Mutations in a minibinder against a bacterial nitroreductase family deazaflavin-dependent oxidoreductase

Target sequence: MQWNPILANVVRGVTRLHATLYRVVGGKGLLGKNTLIVTTRGRKTGREVPTPLLYIAEGERLYIVASFGGSDTPPHWYRNLLVHPDVKVELGGATRGYRARSLNPEEAAPLWPKLKAMYPPYDSYQKKTTRVIPIVELSPL

Starting binder sequence: DMKEIKEAVLTVLNDPSNKSDEIKKGAKDTLKVIDGGAKLIDDSFKEALSRFLAAMKRNNSKHPKIFGFLLQFVQ

Co-folded model of the target and the binder:
């Protein structure tokens, strides 16, 4: 199967790695379509921290991944929502309240194939760390 | 690498069609952190980039390919 040359030409300077990723996600700004902004409240400061994240949906529920590129340390937004689970989600031009819940491994297992199909680098991130990378369920309030 | 990230941020900042102060501030803050020697794994870089990308998304930036490229570094 040949690469689409247009997709391969978009990414500056690191074309092989980014062209592979770009091909998988479609290269037409598809990542932007699968992106929401979650705003969490800082554990100590109370400051709102917006984070753009890839997501998948099942019904009204949204699922995001606390991978942090495979870092051994979870991202701040994940730690924040464990303390303050009512978060704001900006999606499709609207802002709405959601309740966040970190899934246990049994709940997470059936979601991983869809998440990895949407964003294949999650496979690489899991290999970089012994930390269990959490999936967070967002349910509308 | 960080050089390519910096060039992508500058492309957005220097786009004369960009009228959003939020995008401009996000871009400038990100460049300040990069120029200060931050690495890809540093929380300061990831937070600055996250705010910039949020600004781009909120304000319907005309750079969907740059958005997708940069988004990878905060996932």

All structures and binding outcomes here come from computation, and none has been measured.

The F73L variant likely binds on par with the starting design, our reference until something improves on it. Neither phenylalanine nor leucine at this helix 4 position keeps a steady contact with the target, which may explain the tolerance despite a shifted pose. The mutation is not kept.

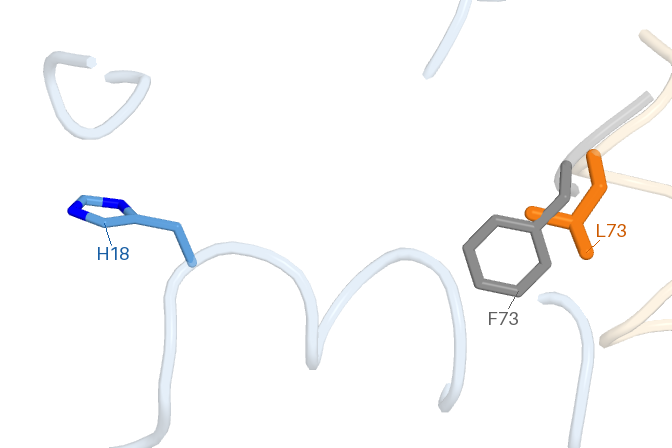
F73L near target His18, with the old side chain in gray, the new one in orange and the target in blue. The close-ups each come from a single predicted structure, whose polar contacts are dashed; a bond that most other predictions lack is treated as absent in the text.

E7Q makes no appreciable difference to predicted complex formation. Removing this helix 1 charge leaves the position without a lasting target partner, as before. Binder Gln72 picks up a contact with target Tyr119, to no evident benefit, and the reference stands.

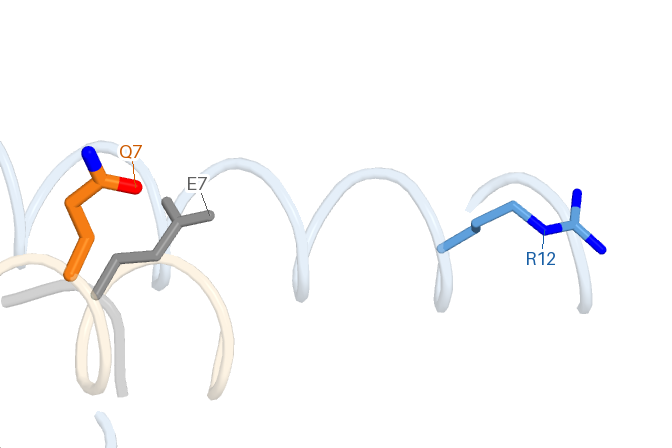
E7Q shown with target Arg12.

Set against the reference, the F67Q variant is predicted to bind less well. Binder Phe67, in helix 4, rests against target Gly32 and Thr35, whereas glutamine meets target Leu31 in a shifted pose. Binder Lys57 gains a hydrogen bond to that leucine's backbone, but this apparently cannot make up for a broad, nonpolar ring. Phe67 stays.

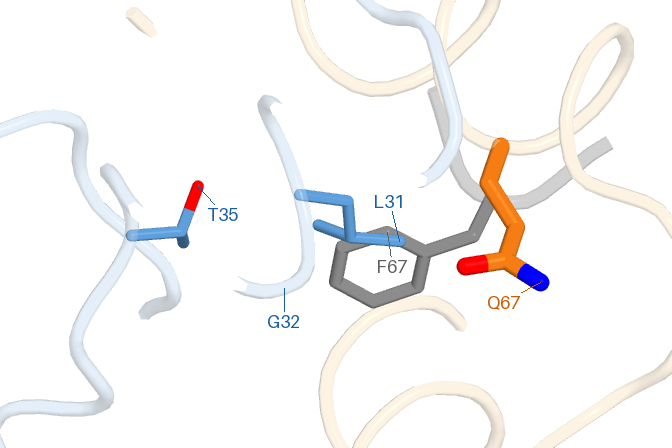
F67Q with target Leu31, Gly32 and Thr35.

When the binder is changed by L53F, F69Y and Q75N, modelled binding is impaired. Binder position 53, in helix 3, still meets target Pro52, but position 69, in helix 4, trades packing against target His18 for a graze with Tyr22. At the binder's C terminus, asparagine keeps main-chain bonds to target Ser67 and Phe68 but lacks the glutamine's side-chain bonds to the backbone of target Pro52 and Leu54, plausibly because it is shorter. The pose moves, the blame cannot be apportioned, and the set is dropped.

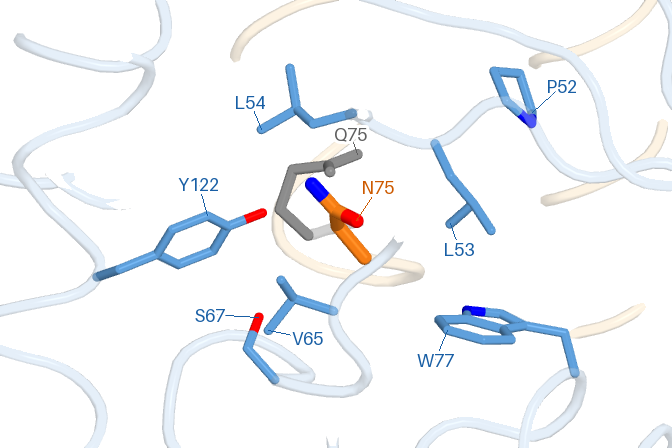
Q75N among target residues including Pro52, Leu53, Leu54 and Ser67.

The predicted effect of E4I, D21K and P64V on binding is a large improvement. In helix 4, binder Pro64 has no steady partner, while valine nestles against target Gly27 and Leu31. Binder position 4, in helix 1, merely brushes target Val10 instead of Val14, and position 21, in helix 2, stays out of contact. As the pose adjusts, binder Asp43 exchanges a hydrogen bond to target His76 for a salt bridge with target Arg43, and binder Ser50 bonds to target Thr51. The valine's new hydrophobic contact is an attractive explanation, but no variant isolates it. All three mutations enter the new reference.

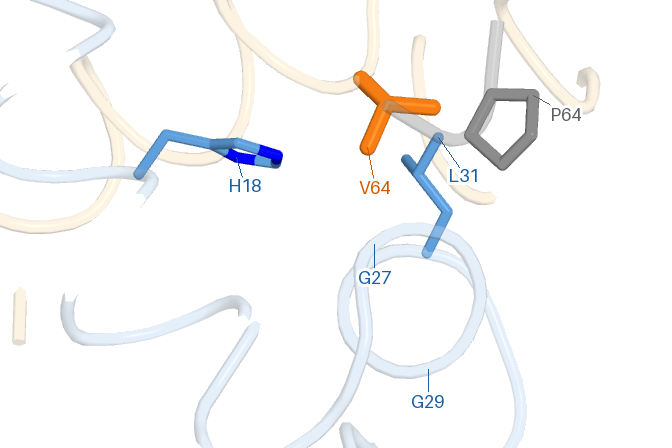
P64V with target His18, Gly27, Gly29 and Leu31.

K57S, K65Y and F67I likely make a far poorer binder than this reference. Binder Lys57 extends from helix 3 along target Leu31, Thr35, Leu36 and Ile37, hydrogen bonding to the backbone of Leu31, Gly32 and Thr35. Serine only skims target Ile37 and Pro52. In helix 4, Tyr65 gives up the lysine's contact with target Val14, and Ile67 loses the ring's contacts with target Leu30, Leu31 and Pro52. Any of these losses could matter, and none of the mutations is retained.

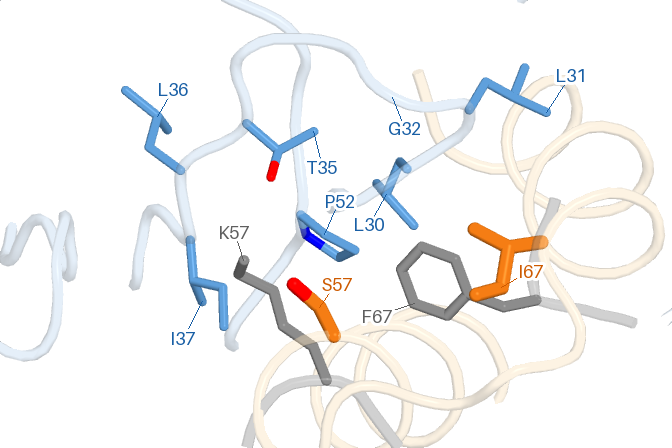
K57S and F67I with target residues including Leu30, Leu31, Thr35, Ile37 and Pro52.

S17D leaves computed complex formation essentially unchanged. This binder loop position makes no persistent target contact as serine or aspartate, so the added charge presumably has little to act on. The reference is unchanged.

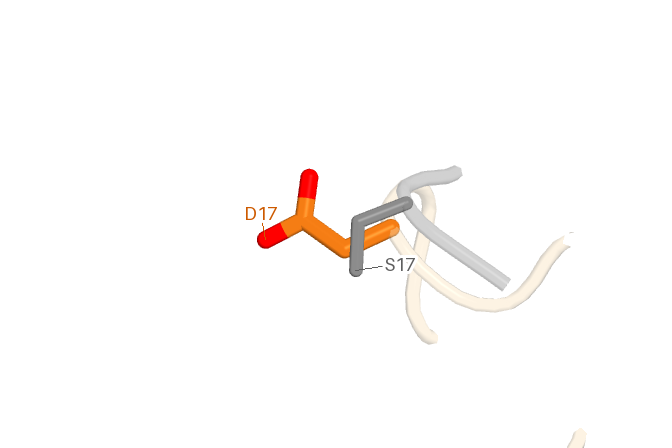
S17D, with no target residue near enough to draw.

Compared with the reference, the variant carrying E7T, M56F and L71D is far inferior in predicted binding. Binder position 7 loses its contact with target Ile6, while position 56, in helix 3, just grazes target Leu31 either way. In helix 4, Leu71 lies against target Pro52, but aspartate sits against target Leu30. A carboxylate beside a hydrocarbon side chain is probably costly to desolvate, though its share is not isolated here. Binder Lys57 also loses its bonds to target Thr35, and the variant is discarded.

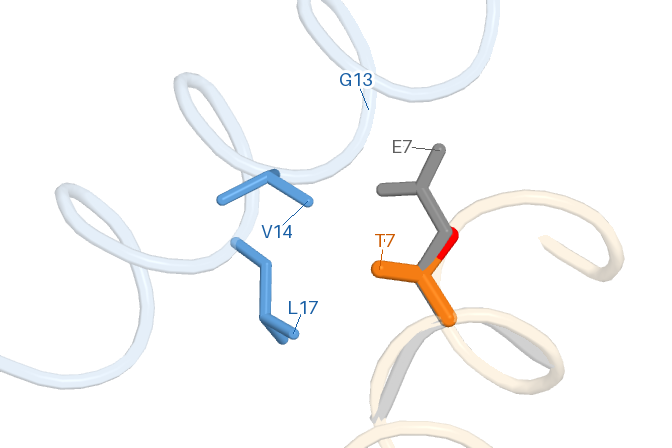
E7T with target Gly13, Val14 and Leu17, the old binder superposed on the new pose.

The binder next takes I66R, L71I and V74A, all in helix 4, and a severe impairment of binding is predicted. Arg66 loses the isoleucine's contact with target Val10. Ala74 loses the valine's packing against target Thr51 and His76, along with its main-chain bond to target Trp77. Ile71 actually touches more of the target, reaching Thr35 and Leu54 as well as Pro52, but in the shifted pose this seems insufficient to offset the losses. None is carried forward.

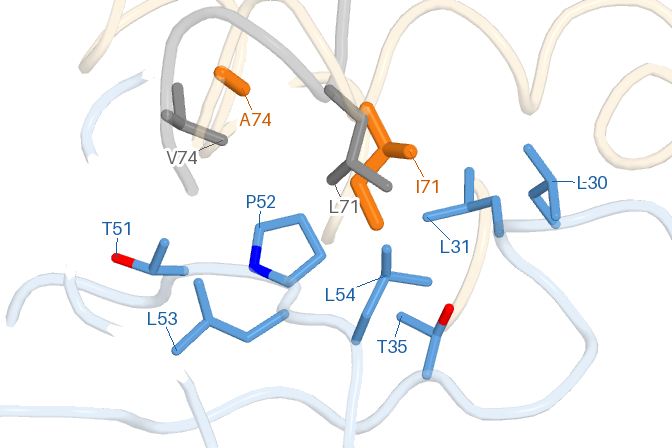
L71I and V74A with target residues including Thr35, Thr51, Pro52 and Leu54.

Judged against the reference, L53V, K65L and V74S bring a large reduction in expected binding. In the reference, binder Leu53 meets target Pro52, Lys65 meets target Val14, and Val74 meets target Thr51 and His76. Smaller side chains at 53 and 74 might weaken that packing, but the variant cannot be placed reliably, so there are no new contacts to interpret. It is set aside.

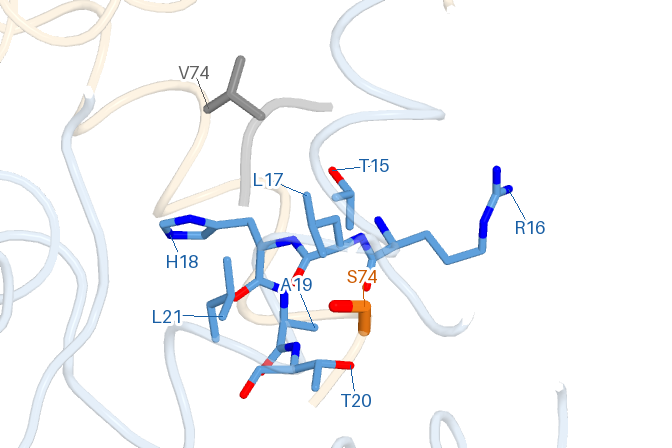
V74S with target residues Thr15 through Leu21, the variant superposed on the earlier design's pose.

With R51Q, K57P and F73Y, the binder likely binds much more poorly than the reference. In helix 3, Gln51 bonds to the backbone of target Pro50, where arginine bonds to that of Glu48, and Pro57 loses the lysine's entire network around target Thr35. Binder position 73 also loses a faint contact with target Phe68. Proline has no amine to offer that network and tends to disrupt helices, which may contribute to the altogether different pose. The reference holds.

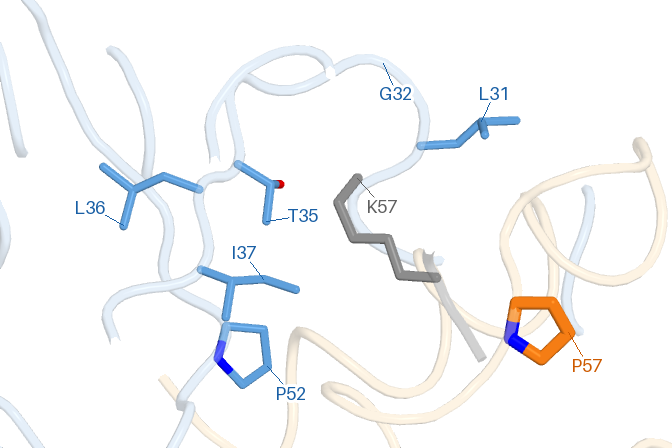
K57P with target Leu31, Gly32, Thr35, Leu36, Ile37 and Pro52.

L71K alone causes a large loss in predicted complex formation. The leucine's packing against target Pro52 gives way to a glancing contact with target Leu54. The pose shifts, binder Ala54 leaves Pro52, and binder Lys57 loses its bonds to the backbone of target Gly32 and Thr35. Together with the aspartate variant, this suggests that charge of either sign suits this nonpolar patch badly. Leu71 stays.

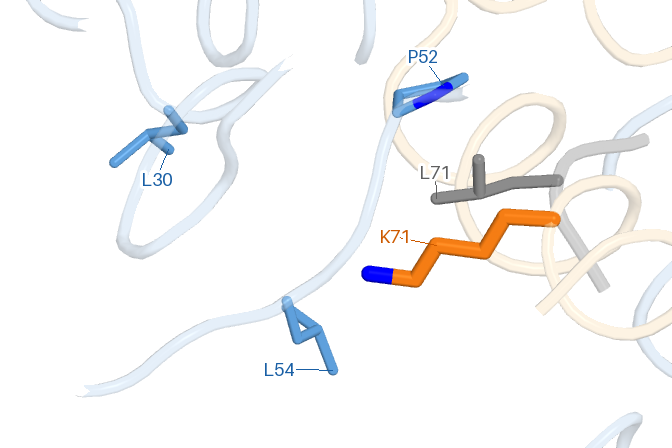
L71K with target Leu30, Pro52 and Leu54.

Set against the reference, the K46Q variant shows superior predicted binding. Glutamine at this helix 3 position preserves the lysine's packing against target Phe68 and His76 and adds a hydrogen bond to the His76 backbone. Binder Arg51 gains contact with target Val49, although binder Ala54 and Val74 part from target Pro52 and His76, respectively. The neutral amide appears to fit the same surface while satisfying a main-chain polar group. This variant becomes the reference.

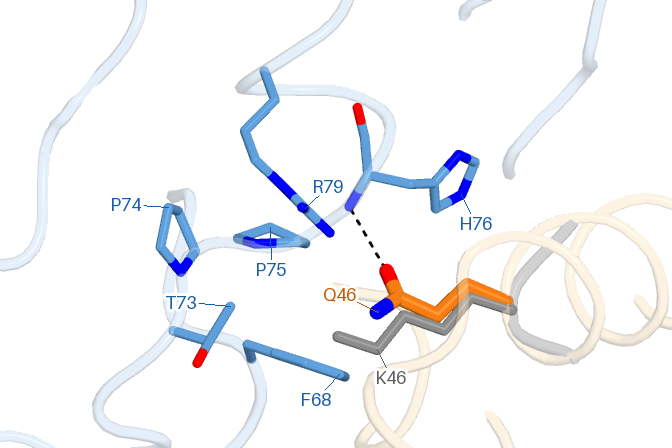
K46Q with target residues including Phe68, Pro75, His76 and Arg79.

Changing the binder by L40M, L53Q and F67L greatly impairs modelled binding. Binder Leu40, in a loop, has only a light contact with target Phe68, but binder Leu53 and Phe67 both cover target Pro52, and the ring also reaches target Leu30 and Leu31. A polar residue and a smaller one could undermine this hydrophobic cluster. With no trustworthy pose for the variant, that remains conjecture, and the mutations are dropped.

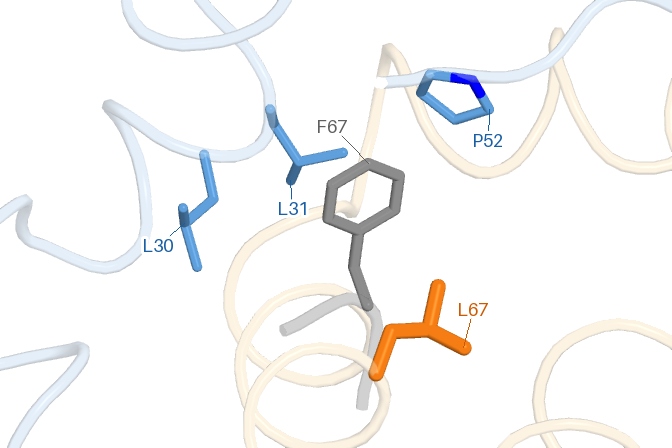
F67L with target Leu30, Leu31 and Pro52, the variant overlaid on the earlier design's pose.

The effect of R58Y is a sharp reduction in predicted binding. Binder Arg58, in helix 3, lies against target Ile37 and Pro50 and forms a salt bridge with target Glu90. Tyrosine holds no steady contact, and in the shifted pose binder Lys57 lets go of target Leu31 and Gly32. Arginine's combination of reach and positive charge probably helps seat this end of the helix, and it is retained.

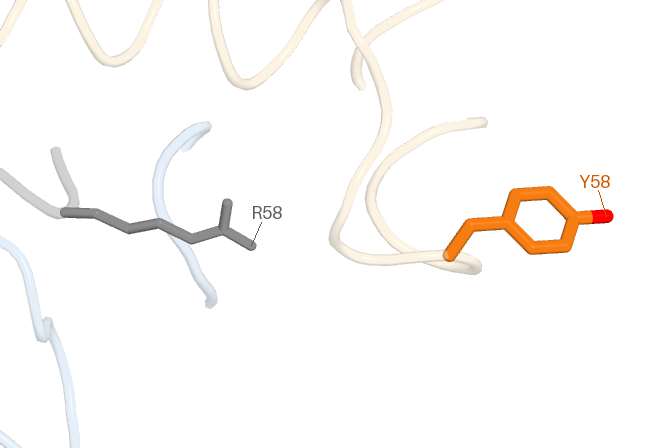
R58Y, with the old binder overlaid on the new pose and no target residue close enough to show.

F69Q, L71M and Q75W likely give a much weaker binder than the reference. They replace binder Phe69, which lies against target Val14 and His18, Leu71, which covers target Pro52, and Gln75, whose main chain pairs with target Ser67 and Phe68. Lost aromatic packing or added terminal bulk could be responsible, but the variant's placement is too uncertain to tell. The reference stands.

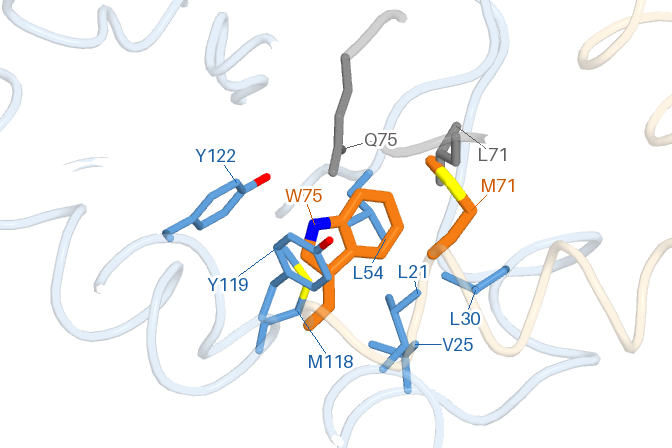
Q75W and L71M with target residues including Leu21, Leu30, Leu54 and Tyr119, the variant superposed on the earlier design's pose.

For A8R, R51Q and Q75N, the computed consequence is a large loss in complex formation. Binder position 8, in helix 1, has no stable partner before or after. Gln51 loses the arginine's bond to the target Glu48 backbone and its packing along target Val49 and Pro50, though it also removes a positive charge near target Arg47. Asn75 touches target Leu53 but no longer pairs with target Ser67 and Phe68, and binder Asp43 and Gln46 lose polar contacts as the pose shifts. The cost seems spread across the interface, and the set is not kept.

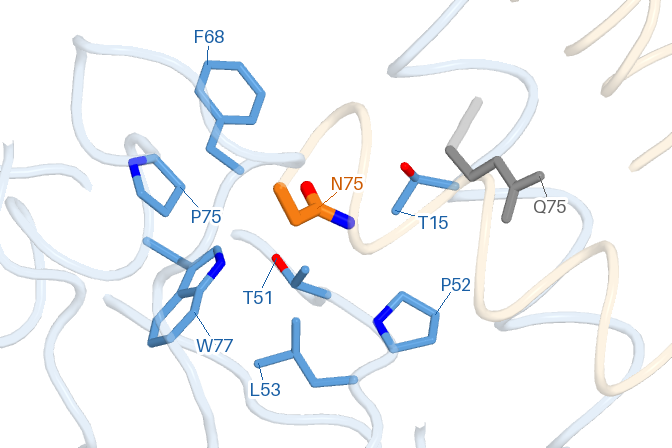
Q75N with target residues including Pro52, Leu53, Phe68 and Trp77, the old binder superposed on the new pose.

Against the reference, the variant with S50L, R58V and G68Q is predicted to bind far less well. Binder Ser50, in helix 3, hydrogen bonds to target Thr51 and His76, which a leucine side chain cannot do, and in the shifted pose Leu50 lies against target Leu21 and Tyr22 instead. Val58 forfeits the salt bridge to target Glu90, while position 68, in helix 4, swaps one set of marginal contacts for another. Losing polar anchors plausibly outweighs the packing gained elsewhere, though the mutations cannot be separated. They are not adopted.

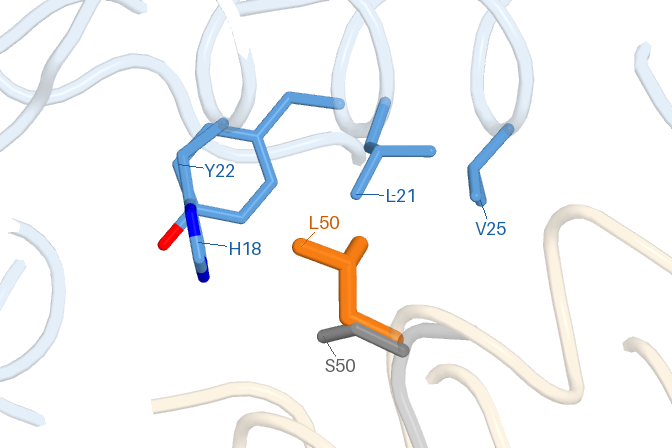
S50L with target His18, Leu21, Tyr22 and Val25, the old binder overlaid on the new pose.

The best design overall carries E4I, D21K, K46Q and P64V. It is predicted to bind far better than the starting design, and its interface is modelled with confidence.

Final binder sequence: DMKIIKEAVLTVLNDPSNKSKEIKKGAKDTLKVIDGGAKLIDDSFQEALSRFLAAMKRNNSKHVKIFGFLLQFVQ

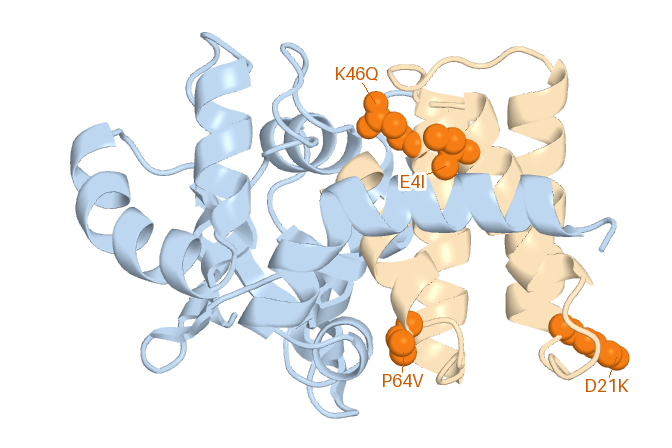
The whole final complex, with the target in pale blue, the binder in pale orange and the side chains that differ from the start as orange spheres.

The predictions favor an interface carried by binder helices 3 and 4. On helix 3, they favor long, positive side chains at 57 and 58, with lysine bonding to the target backbone at Leu31, Gly32 and Thr35, and arginine pairing with target Glu90. Glutamine is preferred over lysine at 46, beside target Phe68 and His76. Binder Asp43 pairs with target Arg43 and Arg79, a small, polar Ser50 bonds to target Thr51 and His76, and Arg51 reaches the target Glu48 backbone. Of these positions, only 46 and 58 are tested singly.

Against target Pro52 and the stretch from Gly27 to Leu31, the predictions favor hydrophobic binder residues, namely Leu53, Val64, an aromatic Phe67 and Leu71. Binder Phe69 and Val74 extend the packing, and the Gln75 main chain pairs with target Ser67 and Phe68, although support for these three comes only from combined mutations. The changes to avoid are charge at 71, a polar replacement for the ring at 67, and loss of the long basic side chains at 57 and 58. Single mutations at positions with no steady target contact leave predicted binding about where it was.